Interviewer: What surface of the target does the binder cover?

Designer: The target is a STAS domain-containing protein from Plantactinospora. The binder, a nanobody, lies across a patch of helices and adjoining loops where leucines mix with polar and charged residues. All structures and effects here are computed rather than measured, with each effect reflecting how a predicted interface is rated.

Interviewer: The target sequence is: MVMTAGPLRVDVVERDRPSVTLRLAGDLAFDTSAQLLRAAERLLAEGYCRLRIDLAALRLCDSSGLSALIEVHHAARDAGGWMRPVGPSRPLLGLFARTGLDRVFLLDGTPVGDRATG

The starting nanobody, our first parent sequence, is: QVQLQESGGGLVQAGGSLRLSCAASGSISSIVWMGWYRQAPGKEREQVAGIFLGGSTIYADSVKGRFTISRDNDTVYLQMNSLKPEDTAVYYCAAIVPLPRGSTNFEDYWGQGTQVTVSS

Backbone model:
Amino acid sequence: MVMTAGPLRVDVVERDRPSVTLRLAGDLAFDTSAQLLRAAERLLAEGYCRLRIDLAALRLCDSSGLSALIEVHHAARDAGGWMRPVGPSRPLLGLFARTGLDRVFLLDGTPVGDRATG
Amino acid sequence: QVQLQESGGGLVQAGGSLRLSCAASGSISSIVWMGWYRQAPGKEREQVAGIFLGGSTIYADSVKGRFTISRDNDTVYLQMNSLKPEDTAVYYCAAIVPLPRGSTNFEDYWGQGTQVTVSS
Repeated sequence: MVMTAGPLRVDVVERDRPSVTLRLAGDLAFDTSAQLLRAAERLLAEGYCRLRIDLAALRLCDSSGLSALIEVHHAARDAGGWMRPVGPSRPLLGLFARTGLDRVFLLDGTPVGDRATG
Repeated sequence: QVQLQESGGGLVQAGGSLRLSCAASGSISSIVWMGWYRQAPGKEREQVAGIFLGGSTIYADSVKGRFTISRDNDTVYLQMNSLKPEDTAVYYCAAIVPLPRGSTNFEDYWGQGTQVTVSS
């Protein structure tokens, strides 16, 4: 028997091309991370390369969930944009800082490729 | 539940190269990130490079283009090229593991540290 995460809800809550905001609620984990990836891929194909991922209602994020966020980041960057997490839990924000993802995800407001050094 | 064994530090001339290794054992299937931090005397510990379970890599700006992180099963490597005196530090391997279900908390595991000294 495979233990599964609880459900994940992925909602598009704001569109202003090329920007879009996705709101996540519930568990971003092994059994649910594909929902985020598919939503992000579809939005990227529609011309939304600047993705805000609202994590305020996220209850759980495991290794697959983190990998999915990183995959969305790479896909957005490949499309000439960026991915920015919004409202991560304090522990998740700490993880971003310890790993350097806070600089990559523009948590400090620095767009990738938009400014000369720093 | 995760043990990390580092190796590969030493003394090298500026412009030289070193390769650090970190072998993980124990409950390694849950590791989401492995990587390297460094701490020079009198400075705060800083992230150097990391690799996520899915293979994505991340680097501090100060080492981009000079350092390469890679993973072979349960061992993570840091190839350090074009070394500078300011790279002198104790380098620590770290692994990050998510806590049990119902949480977005993570636990860190650390190696013992290995000294890298770059002489000018």

Numbering runs sequentially along each chain, without an antibody scheme. What does Tyr59Arg do in the binder's CDR2 loop?

Designer: Predicted binding is essentially unchanged, so the parent sequence stays. Neither tyrosine nor arginine makes a lasting contact, which probably explains the tolerance. Elsewhere, binder Leu53 comes against target Ser63, and binder Ser56 loses its hydrogen bond to target His74.

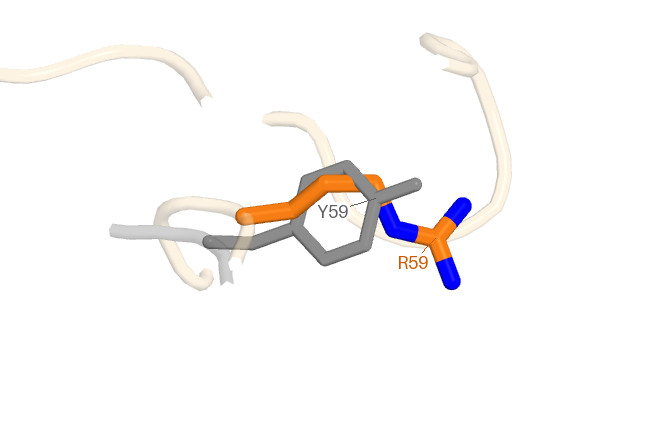
Tyr59Arg has no target residue near enough to draw; close-ups show old side chains in gray, new ones in orange and target residues in blue. Each close-up shows one of several predicted models, with close polar atoms joined by dashes; the discussion ignores those that don't recur across predictions.

Interviewer: And Ser30Gly, in CDR1?

Designer: It is predicted to strengthen binding, and this design becomes the parent sequence. The contacts don't explain why: neither residue steadily touches the target, and the changes at binder Leu53 and Ser56 match those of the neutral Tyr59Arg. Glycine's backbone freedom might help the loop settle.

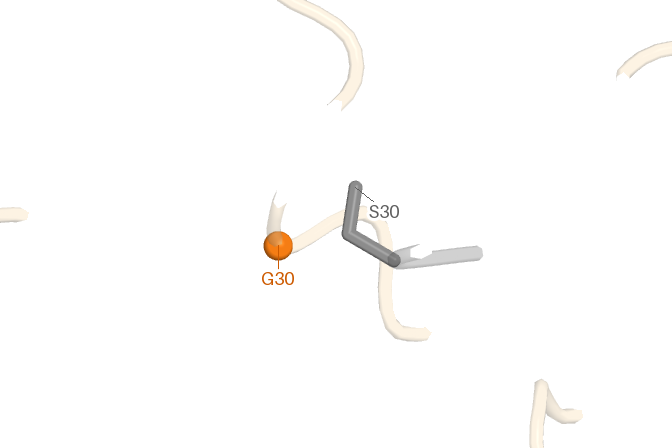
Ser30Gly, with no target residue close enough to show.

Interviewer: What about Ser103Tyr, in CDR3?

Designer: That mutation is predicted to weaken binding. The serine's backbone forms a hydrogen bond with the backbone of target Arg59, whereas tyrosine only grazes target Arg59 and Leu60. A side chain can influence a bond it takes no part in, and the bulky ring may pull this loop out of alignment.

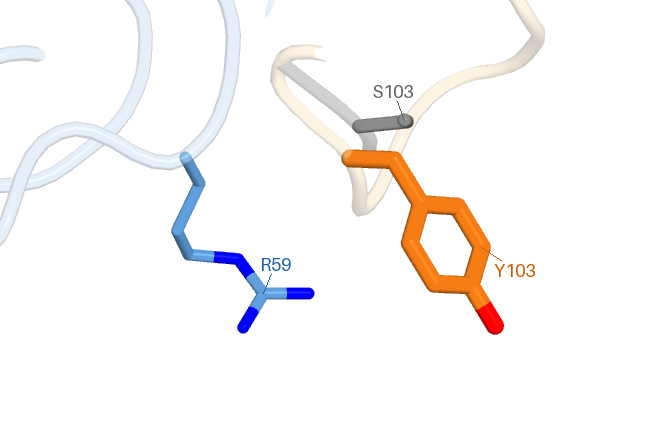
Ser103Tyr beside target Arg59.

Interviewer: How does Phe52Trp fare in CDR2?

Designer: Binding is predicted to weaken sharply. The phenylalanine rests in a largely hydrophobic patch formed by target Leu66, Ile70, Thr99 and Leu101. With tryptophan, the binder has no reliable placement, so a poor fit for the larger ring is only an inference.

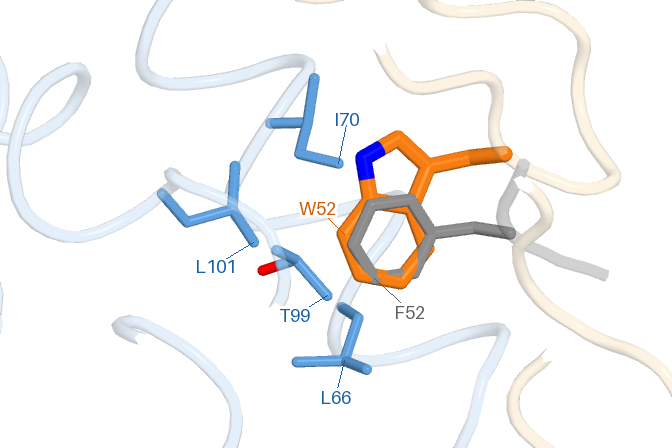
Phe52Trp among target Leu66, Ile70, Thr99 and Leu101.

Interviewer: What happens with Ile96Leu/Asp108Leu, both in CDR3?

Designer: Together they are predicted to weaken binding. In the parent sequence, Ile96 lies against target Leu95, and Asp108 forms a salt bridge with target Arg98. The new arrangement is uncertain. Leucine cannot supply that negative charge, but the altered branching at position 96 could also matter.

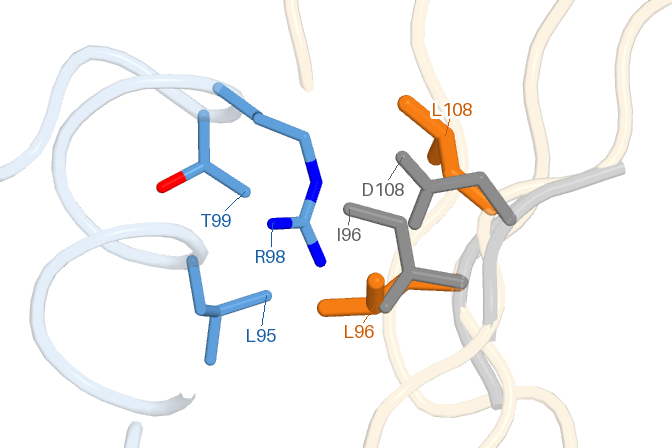
Ile96Leu/Asp108Leu laid onto the earlier design's pose, with target Leu95, Arg98 and Thr99.

Interviewer: And Thr104Tyr, in the same loop?

Designer: Expected binding weakens. The threonine touches target Leu60 and hydrogen-bonds to target Ser89, while the tyrosine's position cannot be trusted. Tyrosine keeps a hydroxyl but carries it much farther out, on a rigid ring that may not suit this space.

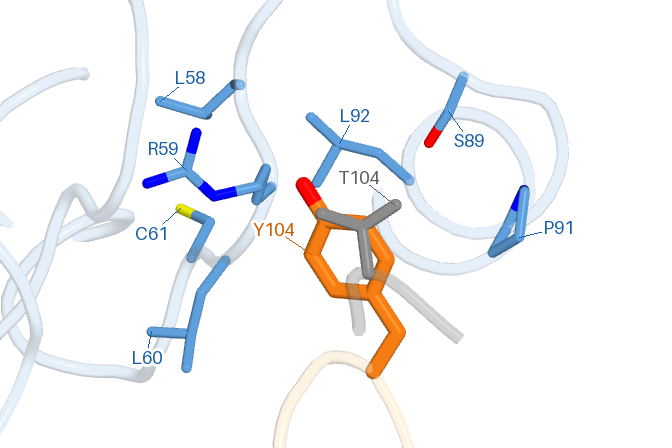
Thr104Tyr with nearby target residues, including Leu60, Ser89 and Leu92.

Interviewer: Back in CDR2, what does Ile58Trp do?

Designer: It is predicted to weaken binding greatly. Isoleucine fits against target Gly100, Leu101 and Val104, and no dependable complex emerges with tryptophan. Because a glycine lets neighbors approach the target's backbone closely, there may be little room for a broad ring.

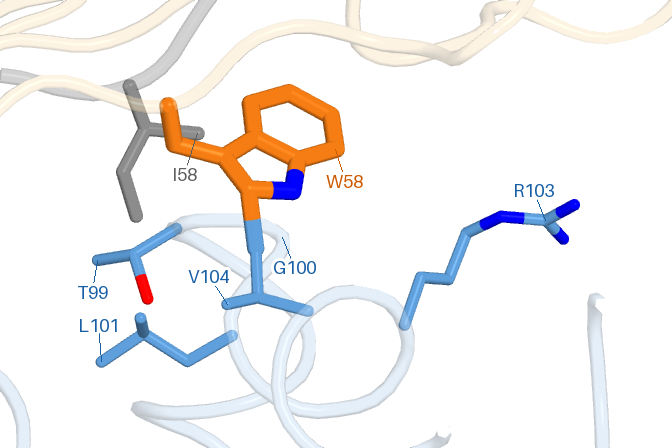
Ile58Trp facing target Thr99, Gly100, Leu101, Arg103 and Val104.

Interviewer: What about Trp33Asn/Ile58Asn, spanning CDR1 and CDR2?

Designer: This design is predicted to weaken binding severely. Binder Trp33 normally leans on target Thr99, next to the patch that binder Ile58 covers. Small polar asparagines would plausibly bury this surface less well, but their placement is unresolved and neither mutation can be blamed individually.

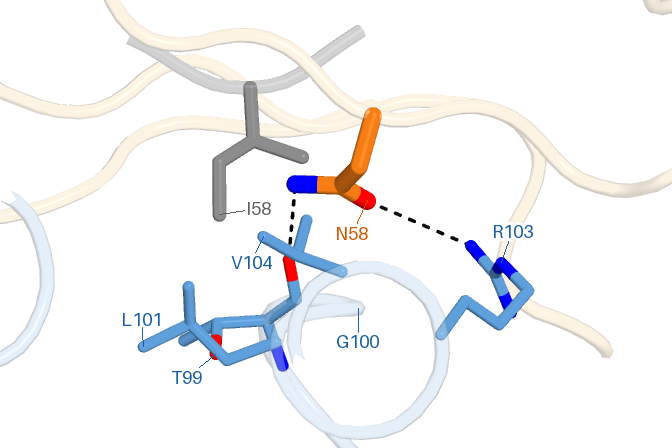
Ile58Asn near target Thr99, Gly100, Leu101, Arg103 and Val104.

Interviewer: How does Phe106Gln, in CDR3, turn out?

Designer: Predicted binding is far weaker. The phenylalanine covers target Leu92 and Leu95, and the glutamine design finds no convincing pose. A polar amide is probably a poor substitute, since leucine side chains offer it no hydrogen bonds to repay the loss of water.

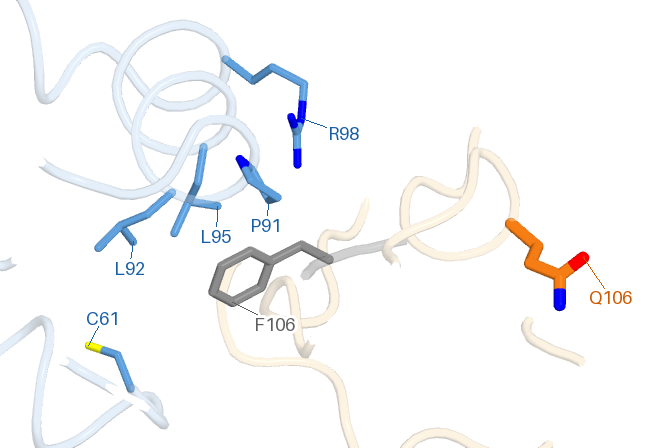
Phe106Gln laid onto the earlier design's pose, with target residues including Pro91, Leu92 and Leu95.

Interviewer: And the CDR2 pair Phe52Trp/Leu53Phe?

Designer: The pair is predicted to weaken binding. Tryptophan still meets target Ile70, Thr99 and Leu101 but misses Leu66. Binder Leu53 touches target Ser63, whereas its replacement finds no steady partner, and binder Ile58 loses target Leu101. The setback is milder than with Phe52Trp alone, yet larger side chains again seem to fit less well.

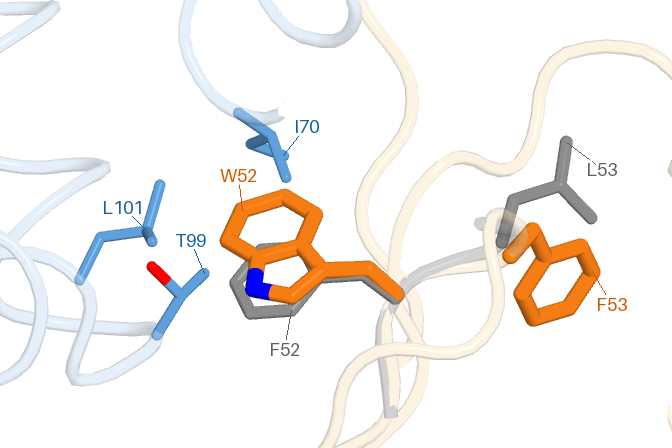
Phe52Trp/Leu53Phe with target Ile70, Thr99 and Leu101, the old binder laid onto the new pose.

Interviewer: What does Ile96Val/Asp108Ala do?

Designer: It is predicted to weaken binding by a wide margin. Valine offers less surface to target Leu95, and alanine cannot form the salt bridge with target Arg98. Either loss could contribute, and the modelled complex is too uncertain to show what remains.

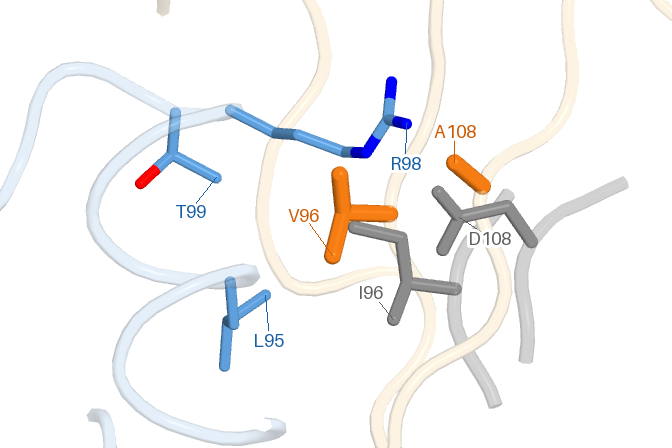
Ile96Val/Asp108Ala beside target Leu95, Arg98 and Thr99.

Interviewer: And Gly102Ala, in CDR3?

Designer: Predicted binding holds about level, and the parent sequence keeps glycine. Glycine brushes target Arg59 and Leu60, and alanine brushes only Leu60. An extra methyl group at this fringe apparently matters little.

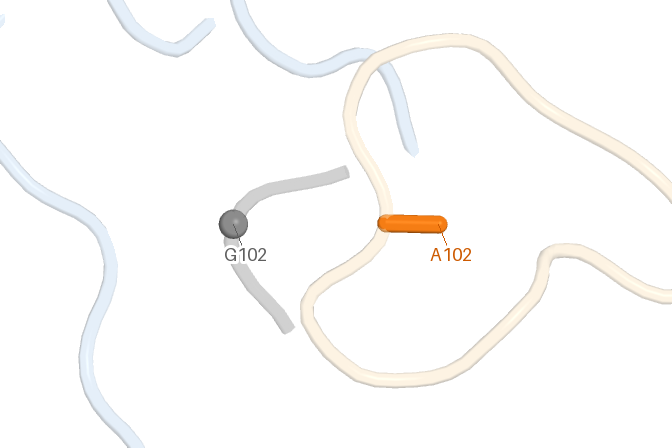
Gly102Ala, the old binder laid onto the new pose, with no target residue near enough to draw.

Interviewer: What comes of Asp108Glu?

Designer: It is predicted to weaken binding, although glutamate keeps both the packing and the salt bridge with target Arg98. Binder Phe106 trades target Leu92 for Gly94 and Arg98, and framework Gln47 stops resting on target Thr99. The longer side chain may preserve the charge pair at the cost of nearby hydrophobic packing.

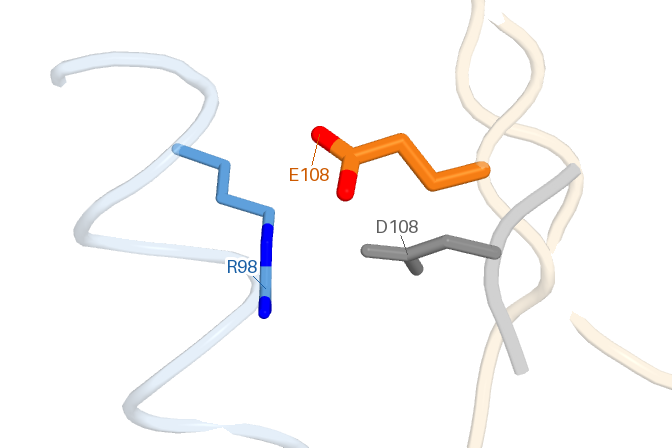
Asp108Glu beside target Arg98.

Interviewer: How about Gly54Asp, in CDR2?

Designer: Modelled binding weakens. Glycine skims target Ser67, while aspartate skims target Ile70 and His74 without gaining a salt bridge. Binder Gln47, Leu53 and Ile58 lose their packing against target Thr99, Ser63 and Leu101, respectively. The added charge or reduced backbone freedom may unsettle the loop.

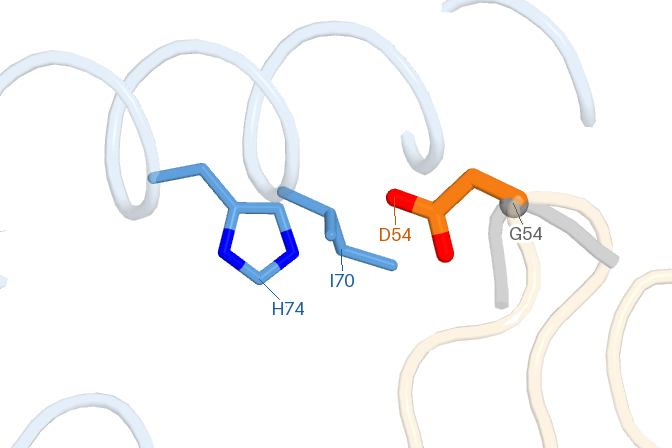
Gly54Asp with target Ile70 and His74, the old binder laid onto the new pose.

Interviewer: What does Trp33Phe do in CDR1?

Designer: This mutation is predicted to strengthen binding, and it joins Ser30Gly in the parent sequence. Phenylalanine rests on target Thr99 as tryptophan does, while binder Gln47 loses its packing there. The smaller ring evidently suffices for the contact, though that doesn't explain the gain.

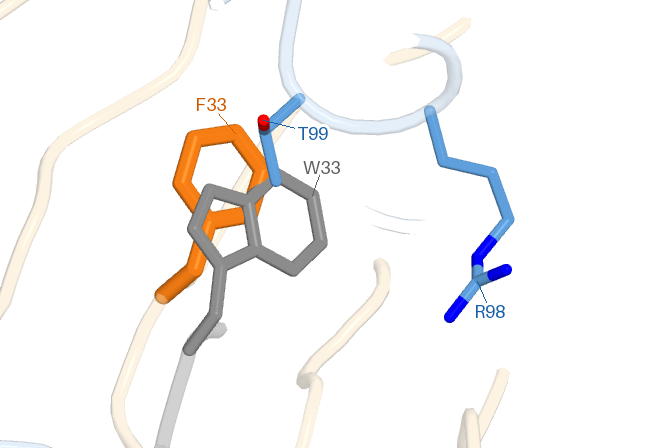
Trp33Phe beside target Arg98 and Thr99.

Interviewer: And Tyr59Thr/Phe106Leu, across CDR2 and CDR3?

Designer: The combination is predicted to weaken binding. Threonine gives up a glancing touch on target Arg103. Leucine keeps target Leu95 but exchanges Leu92 for Arg98. The binder also shifts: its Val32 leaves target Ser63 and Leu66, and its Tyr37 loses a hydrogen bond to the backbone of target Arg98. Binder Ser56 gains a hydrogen bond to target Glu71, but binder Lys64 approaches target Arg77, another positive charge. Given the neutral Tyr59Arg, losing the ring at 106 is the likelier cause, though this design doesn't isolate it.

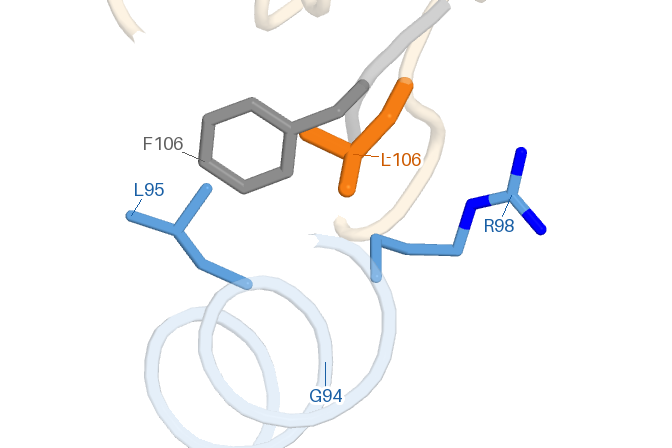
Phe106Leu with target Gly94, Leu95 and Arg98, the old binder laid onto the new pose.

Interviewer: What about Ile96Trp?

Designer: A large weakening of binding is predicted. Isoleucine sits against target Leu95, and with tryptophan the binder cannot be placed with any certainty. This single mutation suggests that the position matters in its own right and has limited room.

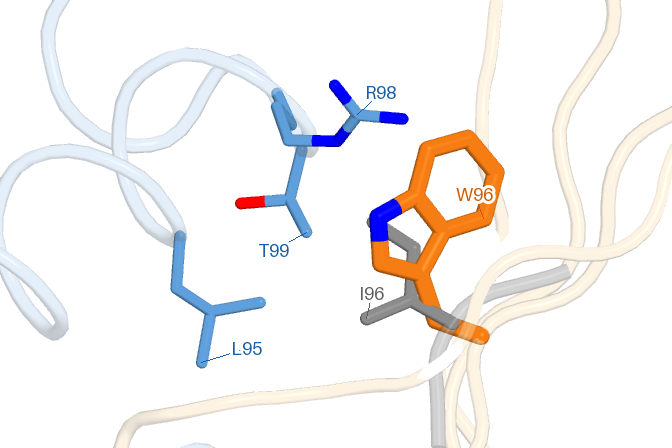
Ile96Trp near target Leu95, Arg98 and Thr99.

Interviewer: How does Pro98Leu/Thr104Met fare in CDR3?

Designer: It is predicted to strengthen binding greatly, and both mutations are kept. Proline has no steady contact, whereas leucine reaches target Leu60 and Asp62. Methionine gives up the hydrogen bond to target Ser89 but keeps Leu60 and adds Arg59, Cys61 and Leu92. Binder Phe106 also takes over target Pro91 from binder Asn105. Flexible methionine may follow a surface that rigid tyrosine cannot, and removing proline may let the loop adjust, but the credit belongs to the pair.

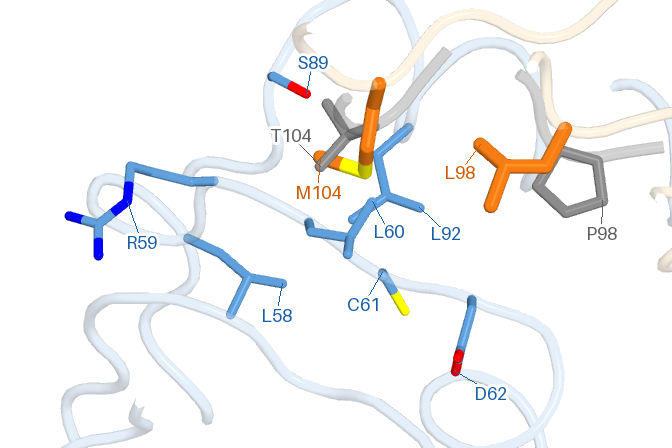
Pro98Leu/Thr104Met with target residues including Arg59, Leu60, Cys61, Asp62 and Leu92.

Interviewer: Which design is best overall?

Designer: Ser30Gly/Trp33Phe/Pro98Leu/Thr104Met, which has a confidently modelled interface and is predicted to bind far more strongly than the starting nanobody.

Its sequence is: QVQLQESGGGLVQAGGSLRLSCAASGSISGIVFMGWYRQAPGKEREQVAGIFLGGSTIYADSVKGRFTISRDNDTVYLQMNSLKPEDTAVYYCAAIVLLPRGSMNFEDYWGQGTQVTVSS

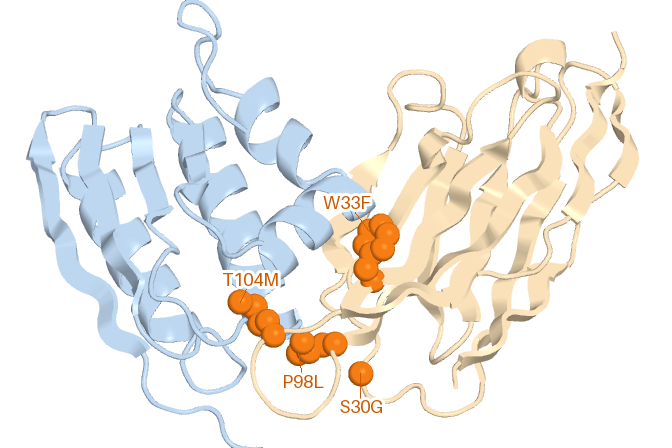
The whole final complex, with the target in pale blue, the binder in pale orange and side chains that differ from the start as orange spheres.

Interviewer: So what does this target want from a binder?

Designer: The predictions favor hydrophobic side chains sized to their patches. In CDR2, that means Phe52 against target Leu66, Ile70, Thr99 and Leu101, and compact Ile58 against target Gly100, Leu101 and Val104. In CDR3, it means Ile96 on target Leu95, aromatic Phe106 over target Pro91, Leu92 and Leu95, and the Leu98 and Met104 pair around target Leu60. CDR1 does better with phenylalanine at 33 and glycine at 30, for less clear reasons.

Polar contacts complete the modelled interface. Target Arg98 pairs with binder Asp108, where the shorter acid is preferred, and framework Tyr37 and Gln47 supply hydrogen bonds. Binder positions 59 and 102 each tolerate the single mutation tried.

The predictions argue against tryptophan at binder positions 52, 58 and 96, tyrosine at 103 and 104, aspartate at 54, and polar amides in place of the hydrophobic anchors. They favor extending CDR3's coverage with nonaromatic, hydrophobic side chains while preserving the fit of those anchors.